A lysine on one of the target's helices stood out at this site, offering a positive charge right beside a patch of leucines and isoleucines. The target was a cytochrome c domain-containing protein from Alphaproteobacteria (possibly just one domain of it), and the binder was a nanobody.

Target sequence: MFLSIIILPQVIKADDLFDLGKKIFLEKGNCTTCHTLNDANSYGNVGPNLDEIKPDIARILLAVTNGIGVMPSYEGELSKSEIIAVATYVAQITN

Starting nanobody: QVQLVESGGGLVQAGDSLRLSCAASGLTSSIYATGWFRQAPGREREFVASINRNGRADYGTDSVKGRFAISRDNAKNTMYLQMNSLKPEDTAVYYCAALSILTPEDFTFYWGQGTQVTVSS

Backbone model:
Amino acid sequence: MFLSIIILPQVIKADDLFDLGKKIFLEKGNCTTCHTLNDANSYGNVGPNLDEIKPDIARILLAVTNGIGVMPSYEGELSKSEIIAVATYVAQITN
Amino acid sequence: QVQLVESGGGLVQAGDSLRLSCAASGLTSSIYATGWFRQAPGREREFVASINRNGRADYGTDSVKGRFAISRDNAKNTMYLQMNSLKPEDTAVYYCAALSILTPEDFTFYWGQGTQVTVSS
């Protein structure tokens, strides 16, 4: 990453991405308020039970980025990298 | 870089069927998933269905599950939403969307302009 024509942020390792995603789910994203996800000890029932619907990563990315129904858009609150991280975490733990 | 064109909307009666089409053009090799969303006047936008590159389909509420079916024709770069047993509550503007992934760290959503579906009682 540091060697090339483009200077980019440090490459996030897979374990770091999963851990960041879980942290965002619990804290910055405040997802536990509305969703059930057993790995996160989250039992909210305003939104879908994520363990049940087992959403594809595309569905998660769309919901977090654009909002859907009563779920707000997190664009502007979470960076694109953070949105990828939380979506990766949810997709991995449910599928 | 990806363009989406919806077609197939219109005015139908309760109980009728309708098939929506979403044709993709441009850099279609980057598309990971496509899907349908709908918005009725005065209501929030709702997820209807999606299908990913592997053929996996996801459906939104139980009210559409079993009545609607999403499919894809890769040769035509076209996704379809078959809507059966239509009800007045299905009346909405239906939007096609595509998720394009260019790199593992970058993604873009593309949206069609929408097609009106009206179901009269």

Nothing here was measured: the structures and binding outcomes are all predictions. Numbering runs sequentially along each chain, with no antibody scheme.

In the starting model, the binder's CDR3 met that lysine, Lys80, and the hydrophobic patch, while CDR2 made polar contacts around target Asp56 and Arg59. Framework residues covered target Leu62 and the loop from Ile68 to Val70. Each mutant was built from, and compared with, the best design so far, which I call the baseline.

The first mutant was Arg56Phe + Leu99His + Pro104Tyr + Phe107Ala. In CDR2, Arg56 had lain against target Asp56 and hydrogen-bonded to Asn95 and the Lys54 backbone. In CDR3, Leu99 had touched target Ala58, Pro104 had grazed Ile84, and Phe107 had nestled among Leu61, Thr65, Lys80, Ile83 and Ile84. Predicted binding was far weaker, and the model could not place the binder reliably. Losing both the arginine's bonds and the ring's packing was a plausible cause, but no single change could be blamed.

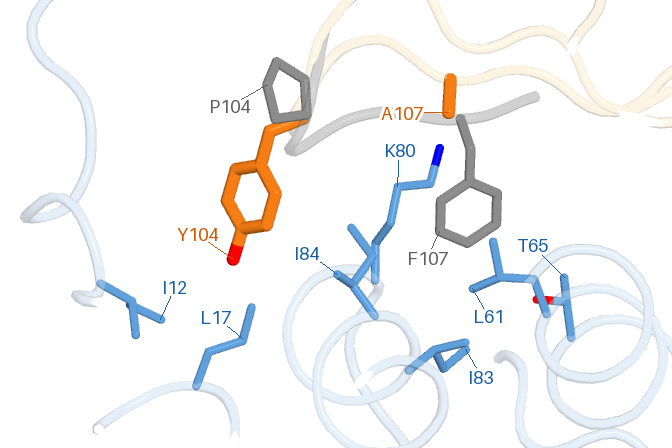
Phe107Ala and Pro104Tyr are overlaid on the earlier pose near target Leu61, Lys80 and Ile84, with old side chains gray, new ones orange and target residues blue. In every panel, a dashed line is a polar contact in that particular model; the description keeps to bonds found in a majority of the models.

Leu102Tyr changed a CDR3 residue that had no consistent contact with the target. Predicted affinity stayed about level, and the baseline was kept. The tyrosine found no partner either, which probably explained the indifference.

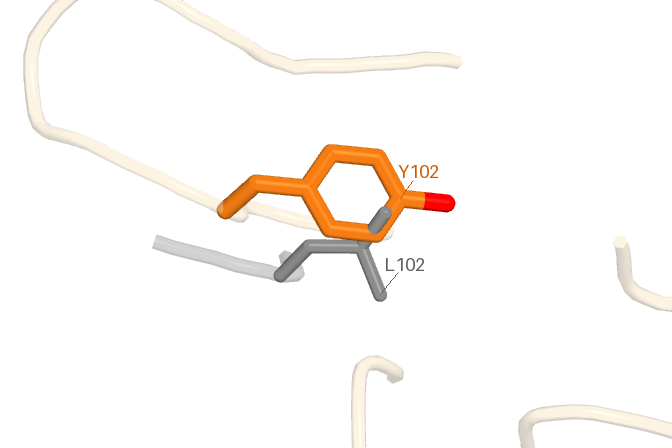
Leu102Tyr is shown with no target residue near enough to draw.

Phe109Ile replaced a CDR3 ring that had rested on target Leu61, Leu62 and Thr65. This was a predicted gain, and it became the baseline. Isoleucine held on to Leu62 and Thr65, while binder Leu99 picked up Leu61 and binder Trp111 lost Leu62. My reading was that a compact side chain, branched at its beta carbon, fitted this helix face better than the ring.

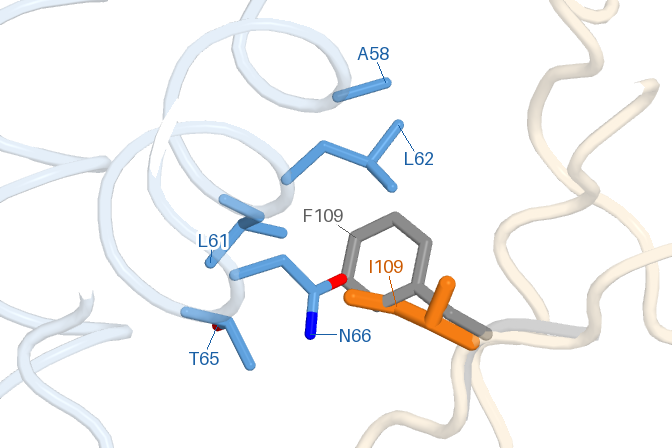
Phe109Ile is shown beside target Leu61, Leu62 and Thr65.

Arg56Val + Leu99Trp altered the arginine that reached target Lys54, Asp56 and Asn95, along with the leucine now against Ala58 and Leu61. Predicted affinity fell sharply. No trustworthy pose emerged, so I could only infer the cause: valine cannot make arginine's side-chain hydrogen bonds, and tryptophan may have been too bulky against the helix.

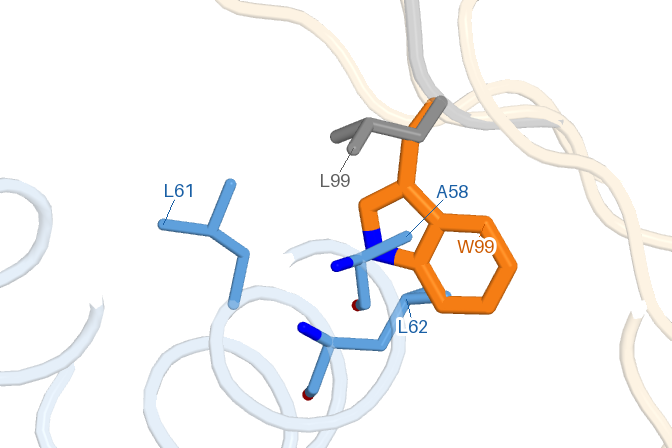
Leu99Trp is superimposed on the earlier pose beside target Ala58, Leu61 and Leu62.

Next came Glu105Thr + Phe107His, both in CDR3. Glu105 had only skimmed target Gln10, Ile12, Lys80 and Ile84, whereas Phe107 sat in the hydrophobic patch. By the model, this mutant was less likely to bind. Thr105 settled against target Ile12 and Ser81, with a backbone hydrogen bond to the serine. His107 hydrogen-bonded to target Thr65 but lost Leu61. A smaller, more polar ring in greasy surroundings may have cost more than the new contacts returned.

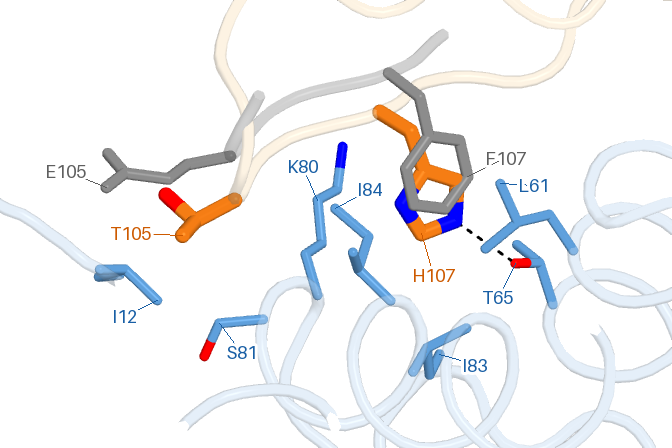
Phe107His and Glu105Thr appear with target Ile12, Leu61, Thr65, Lys80 and Ser81.

Thr103Ser + Ile109Phe changed a CDR3 threonine with no stable contact and put the ring back where isoleucine touched target Leu62 and Thr65. The result was a predicted loss. Ser103 stayed off the target, Phe109 regained Leu61, and binder Trp111 regained Leu62. However, framework Arg45 lost its hydrogen bonds to the backbone of target Asn66 and Gly67, so the ring may have nudged the framework out of place.

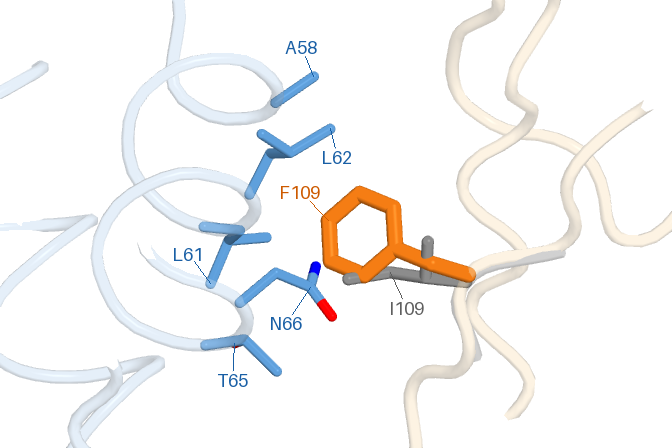
Ile109Phe is drawn with target Leu61, Leu62, Thr65 and Asn66.

Tyr32Ser + Arg56Ser + Asp58Ile + Phe107Tyr spanned all three CDRs. Tyr32 had leaned on target Ile57 and Ala58, and Asp58 had paired with target Arg59 and hydrogen-bonded to the Asp56 backbone. Binder Arg56 and Phe107 had their original partners. The predicted loss was large, with no dependable pose to inspect. Stripping two polar anchors from CDR2 was a likely contributor, although the changes were not separated.

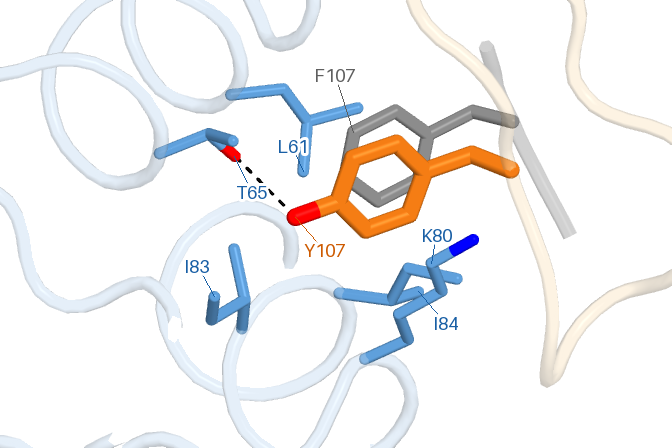
Phe107Tyr is shown among target Leu61, Thr65, Lys80, Ile83 and Ile84.

Asp106Lys reversed the charge of a CDR3 residue that formed a salt bridge with target Lys80. Predicted binding was weaker. The new lysine merely brushed target Ile84, and the bridge was gone. As a lone change, it was good evidence that the model preferred an acid to another positive charge beside Lys80.

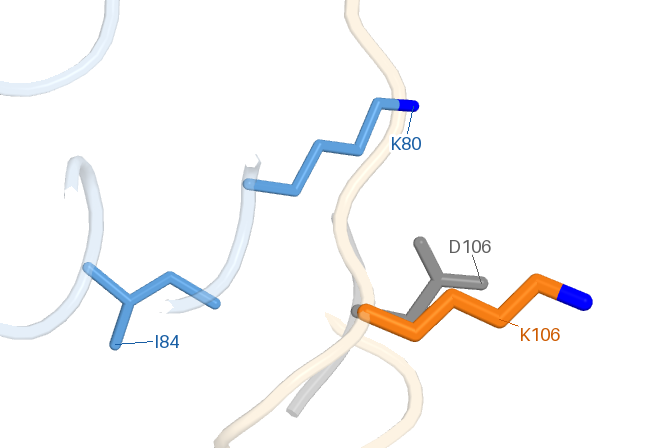
Asp106Lys appears with target Lys80 and Ile84.

Ala57Ile + Thr108Asp changed one residue in CDR2 and one in CDR3, neither in regular contact with the target. Predicted affinity rose, and both changes entered the baseline. The binder's Ile57 remained uninvolved, but Asp108 joined Asp106 in pairing with target Lys80, and binder Trp111 returned to Leu62. The added salt bridge was the likelier explanation, though it was not tested alone.

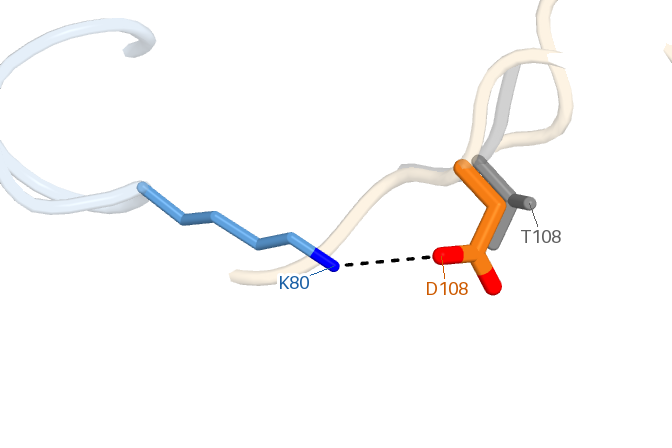
Thr108Asp is shown next to target Lys80.

Phe107Tyr + Ile109Thr introduced hydroxyl groups at the ring in the hydrophobic patch and at the position facing target Leu62 and Thr65. Predicted binding hardly moved, so the baseline stood. Both residues kept their packing partners, with Tyr107 adding a hydrogen bond to target Thr65 and Thr109 one to Asn66, while binder Trp111 lost Leu62. The new bonds may only have repaid the cost of taking hydroxyls out of water.

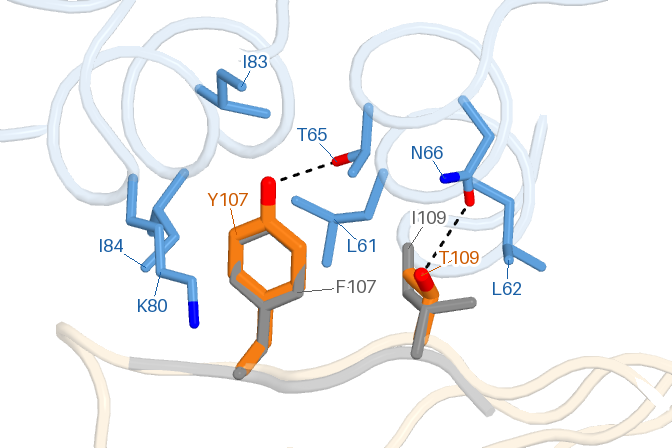
Phe107Tyr and Ile109Thr are drawn with target Leu61, Leu62, Thr65, Asn66 and Lys80.

Tyr59Arg + Ile109Val replaced a CDR2 tyrosine that grazed target Arg59 and shortened the isoleucine on Leu62 and Thr65. The model rated it about as likely to bind, and it was not adopted. The new arginine was as peripheral as the tyrosine. Val109 kept only Leu62, which binder Trp111 lost. Extra packing by binder Phe47 on target Ile68, and by binder Asp58 on target Asp56 and Arg59, may have compensated.

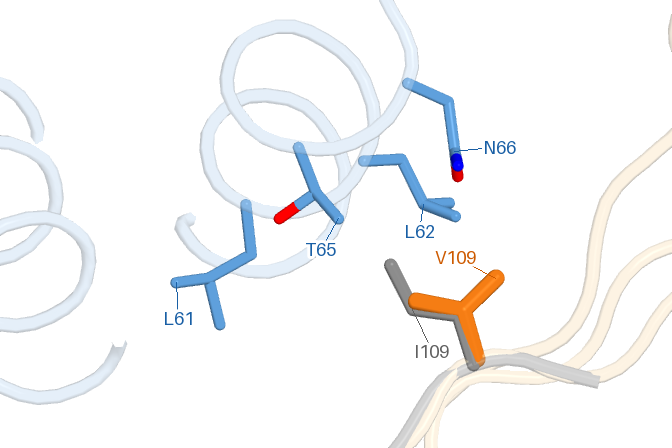
Ile109Val appears alongside target Leu61, Leu62, Thr65 and Asn66.

Asp108Thr + Ile109Phe restored the starting residues at positions that engaged target Lys80, Leu62 and Thr65. Predicted affinity fell. Thr108 made no lasting contact, and although Phe109 reached target Leu61, binder Leu99 lost it and binder Trp111 lost a hydrogen bond to Asn66. The missing salt bridge and the bulkier ring probably both mattered.

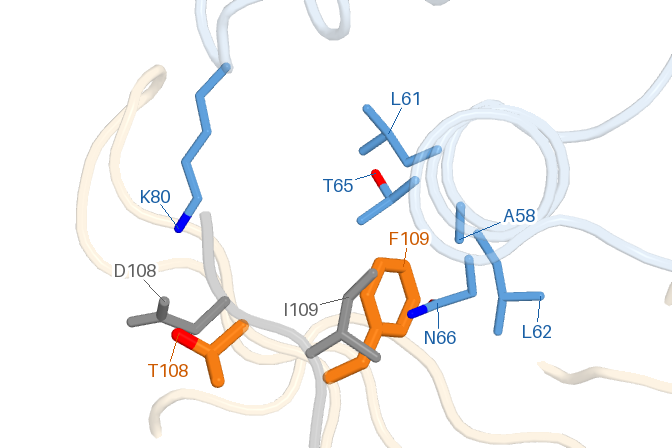
Ile109Phe and Asp108Thr are shown with target Leu61, Leu62, Thr65 and Lys80.

Asn54Tyr + Thr103Ser + Pro104Leu + Glu105Thr involved the margins of the interface. Asn54 in CDR2 and Thr103 had no steady partners, Pro104 grazed target Ile84, and Glu105 skimmed Lys80, Ser81 and Ile84. Predicted binding was stronger, and all four changes were carried forward. Leu104 reached target Leu17, Thr105 lay against Ile12 and Ser81, Ser103 brushed Ile84, and Tyr54 stayed free. Binder Tyr32 and Ile101 also gained packing on target Asp56 and Leu61, respectively. A wider CDR3 footprint seemed the best explanation. Ser103 and Thr105 had each appeared in a losing mutant, which hinted that their companions had caused those losses.

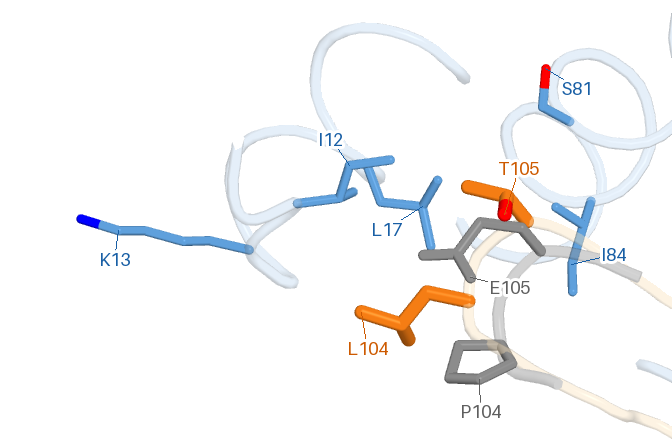
Glu105Thr and Pro104Leu appear with target Ile12, Leu17, Ser81 and Ile84.

Ile109Leu swapped the residue on target Leu62 and Thr65 for its isomer. The model found this mutant less likely to bind. Leucine retained only Leu62, and framework Arg45 lost its contacts with target Asn66, Gly67 and Ile68. With size unchanged, shape was the probable cause: isoleucine, valine and threonine all branch at the beta carbon, whereas leucine and phenylalanine do not.

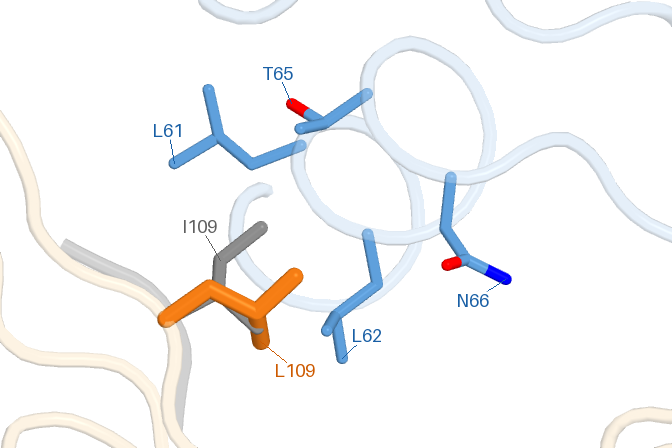
Ile109Leu is drawn beside target Leu61, Leu62, Thr65 and Asn66.

Asp108Gly + Ile109Pro changed the acid paired with target Lys80 and its neighbor on Leu62 and Thr65. A large predicted loss followed. Gly108 scarcely reached Lys80, and Pro109 kept only Leu62. Binder Leu104 gained target Ile84, but distant contacts slipped, including binder Asp58's salt bridge to Arg59 and binder Arg45's bond to Asn66. A flexible glycine beside a rigid proline may have reshaped CDR3 and shifted the whole binder.

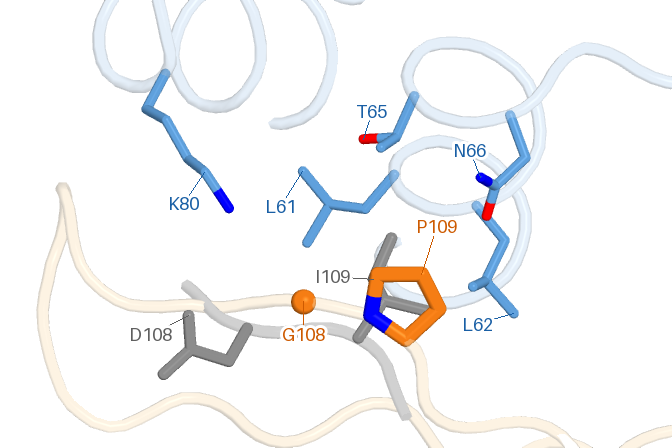
Ile109Pro and Asp108Gly are shown near target Leu62, Thr65 and Lys80.

Tyr32Phe + Arg56Gly + Tyr59Asn + Phe107Leu touched both ends of the site. Tyr32 now hydrogen-bonded to target Asp56, Arg56 reached Lys54, Asp56 and Asn95, Tyr59 grazed Arg59, and Phe107 lay on Leu61, Lys80, Ile83 and Ile84. Predicted affinity dropped steeply. Phe32 traded target Asp56 for Leu61, Gly56 was left just brushing Asp56, and Asn59 had no partner. Leu107 gained target Thr65 but lost Leu61 and Ile83. A thinner polar network and a less well filled patch probably shared the blame.

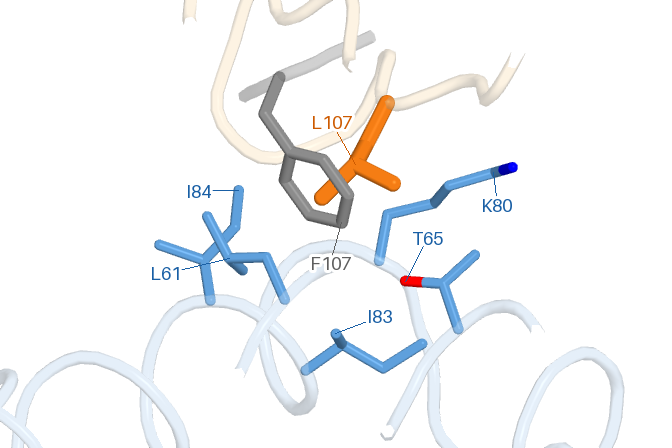
Phe107Leu appears among target Leu61, Thr65, Lys80, Ile83 and Ile84.

The best design overall carried Asn54Tyr + Ala57Ile + Thr103Ser + Pro104Leu + Glu105Thr + Thr108Asp + Phe109Ile. Its predicted binding was far stronger than the starting nanobody's, and its interface was modelled with confidence.

Final sequence: QVQLVESGGGLVQAGDSLRLSCAASGLTSSIYATGWFRQAPGREREFVASINRYGRIDYGTDSVKGRFAISRDNAKNTMYLQMNSLKPEDTAVYYCAALSILSLTDFDIYWGQGTQVTVSS

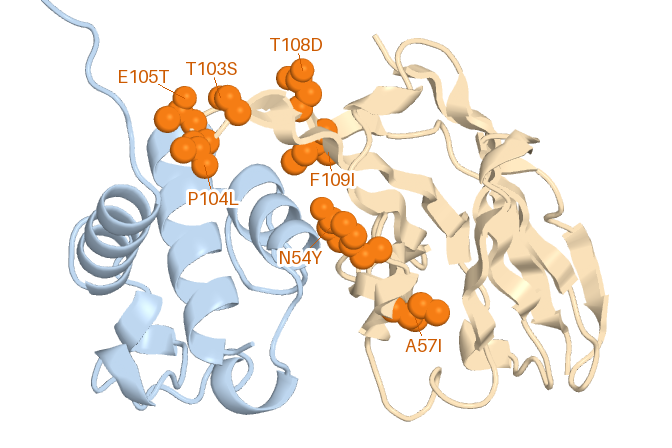
The final complex is shown with the target pale blue, the binder pale orange and side chains that differ from the start as orange spheres.

Taken together, the predictions favored a CDR3 with acids at 106 and 108 to meet target Lys80, and a large aromatic at 107 for the hydrophobic patch. Phenylalanine served there, and tyrosine looked tolerable. Position 109 did best with a compact beta-branched residue against target Leu62 and Thr65, while binder Leu104 and Thr105 extended the interface to target Leu17, Ile12 and Ser81.

The predictions also favored keeping binder Tyr32, Arg56 and Asp58 around target Asp56 and Arg59, binder Leu99 against the helix, and framework Arg45 along the target backbone from Asn66 to Gly69, although none of these was changed alone. The things to avoid were lysine at 106 and phenylalanine or leucine at 109. On the less direct evidence of combined changes, so were a glycine-proline pair at 108 and 109, smaller residues at 107, rings at 99, and any of the tested replacements for Arg56.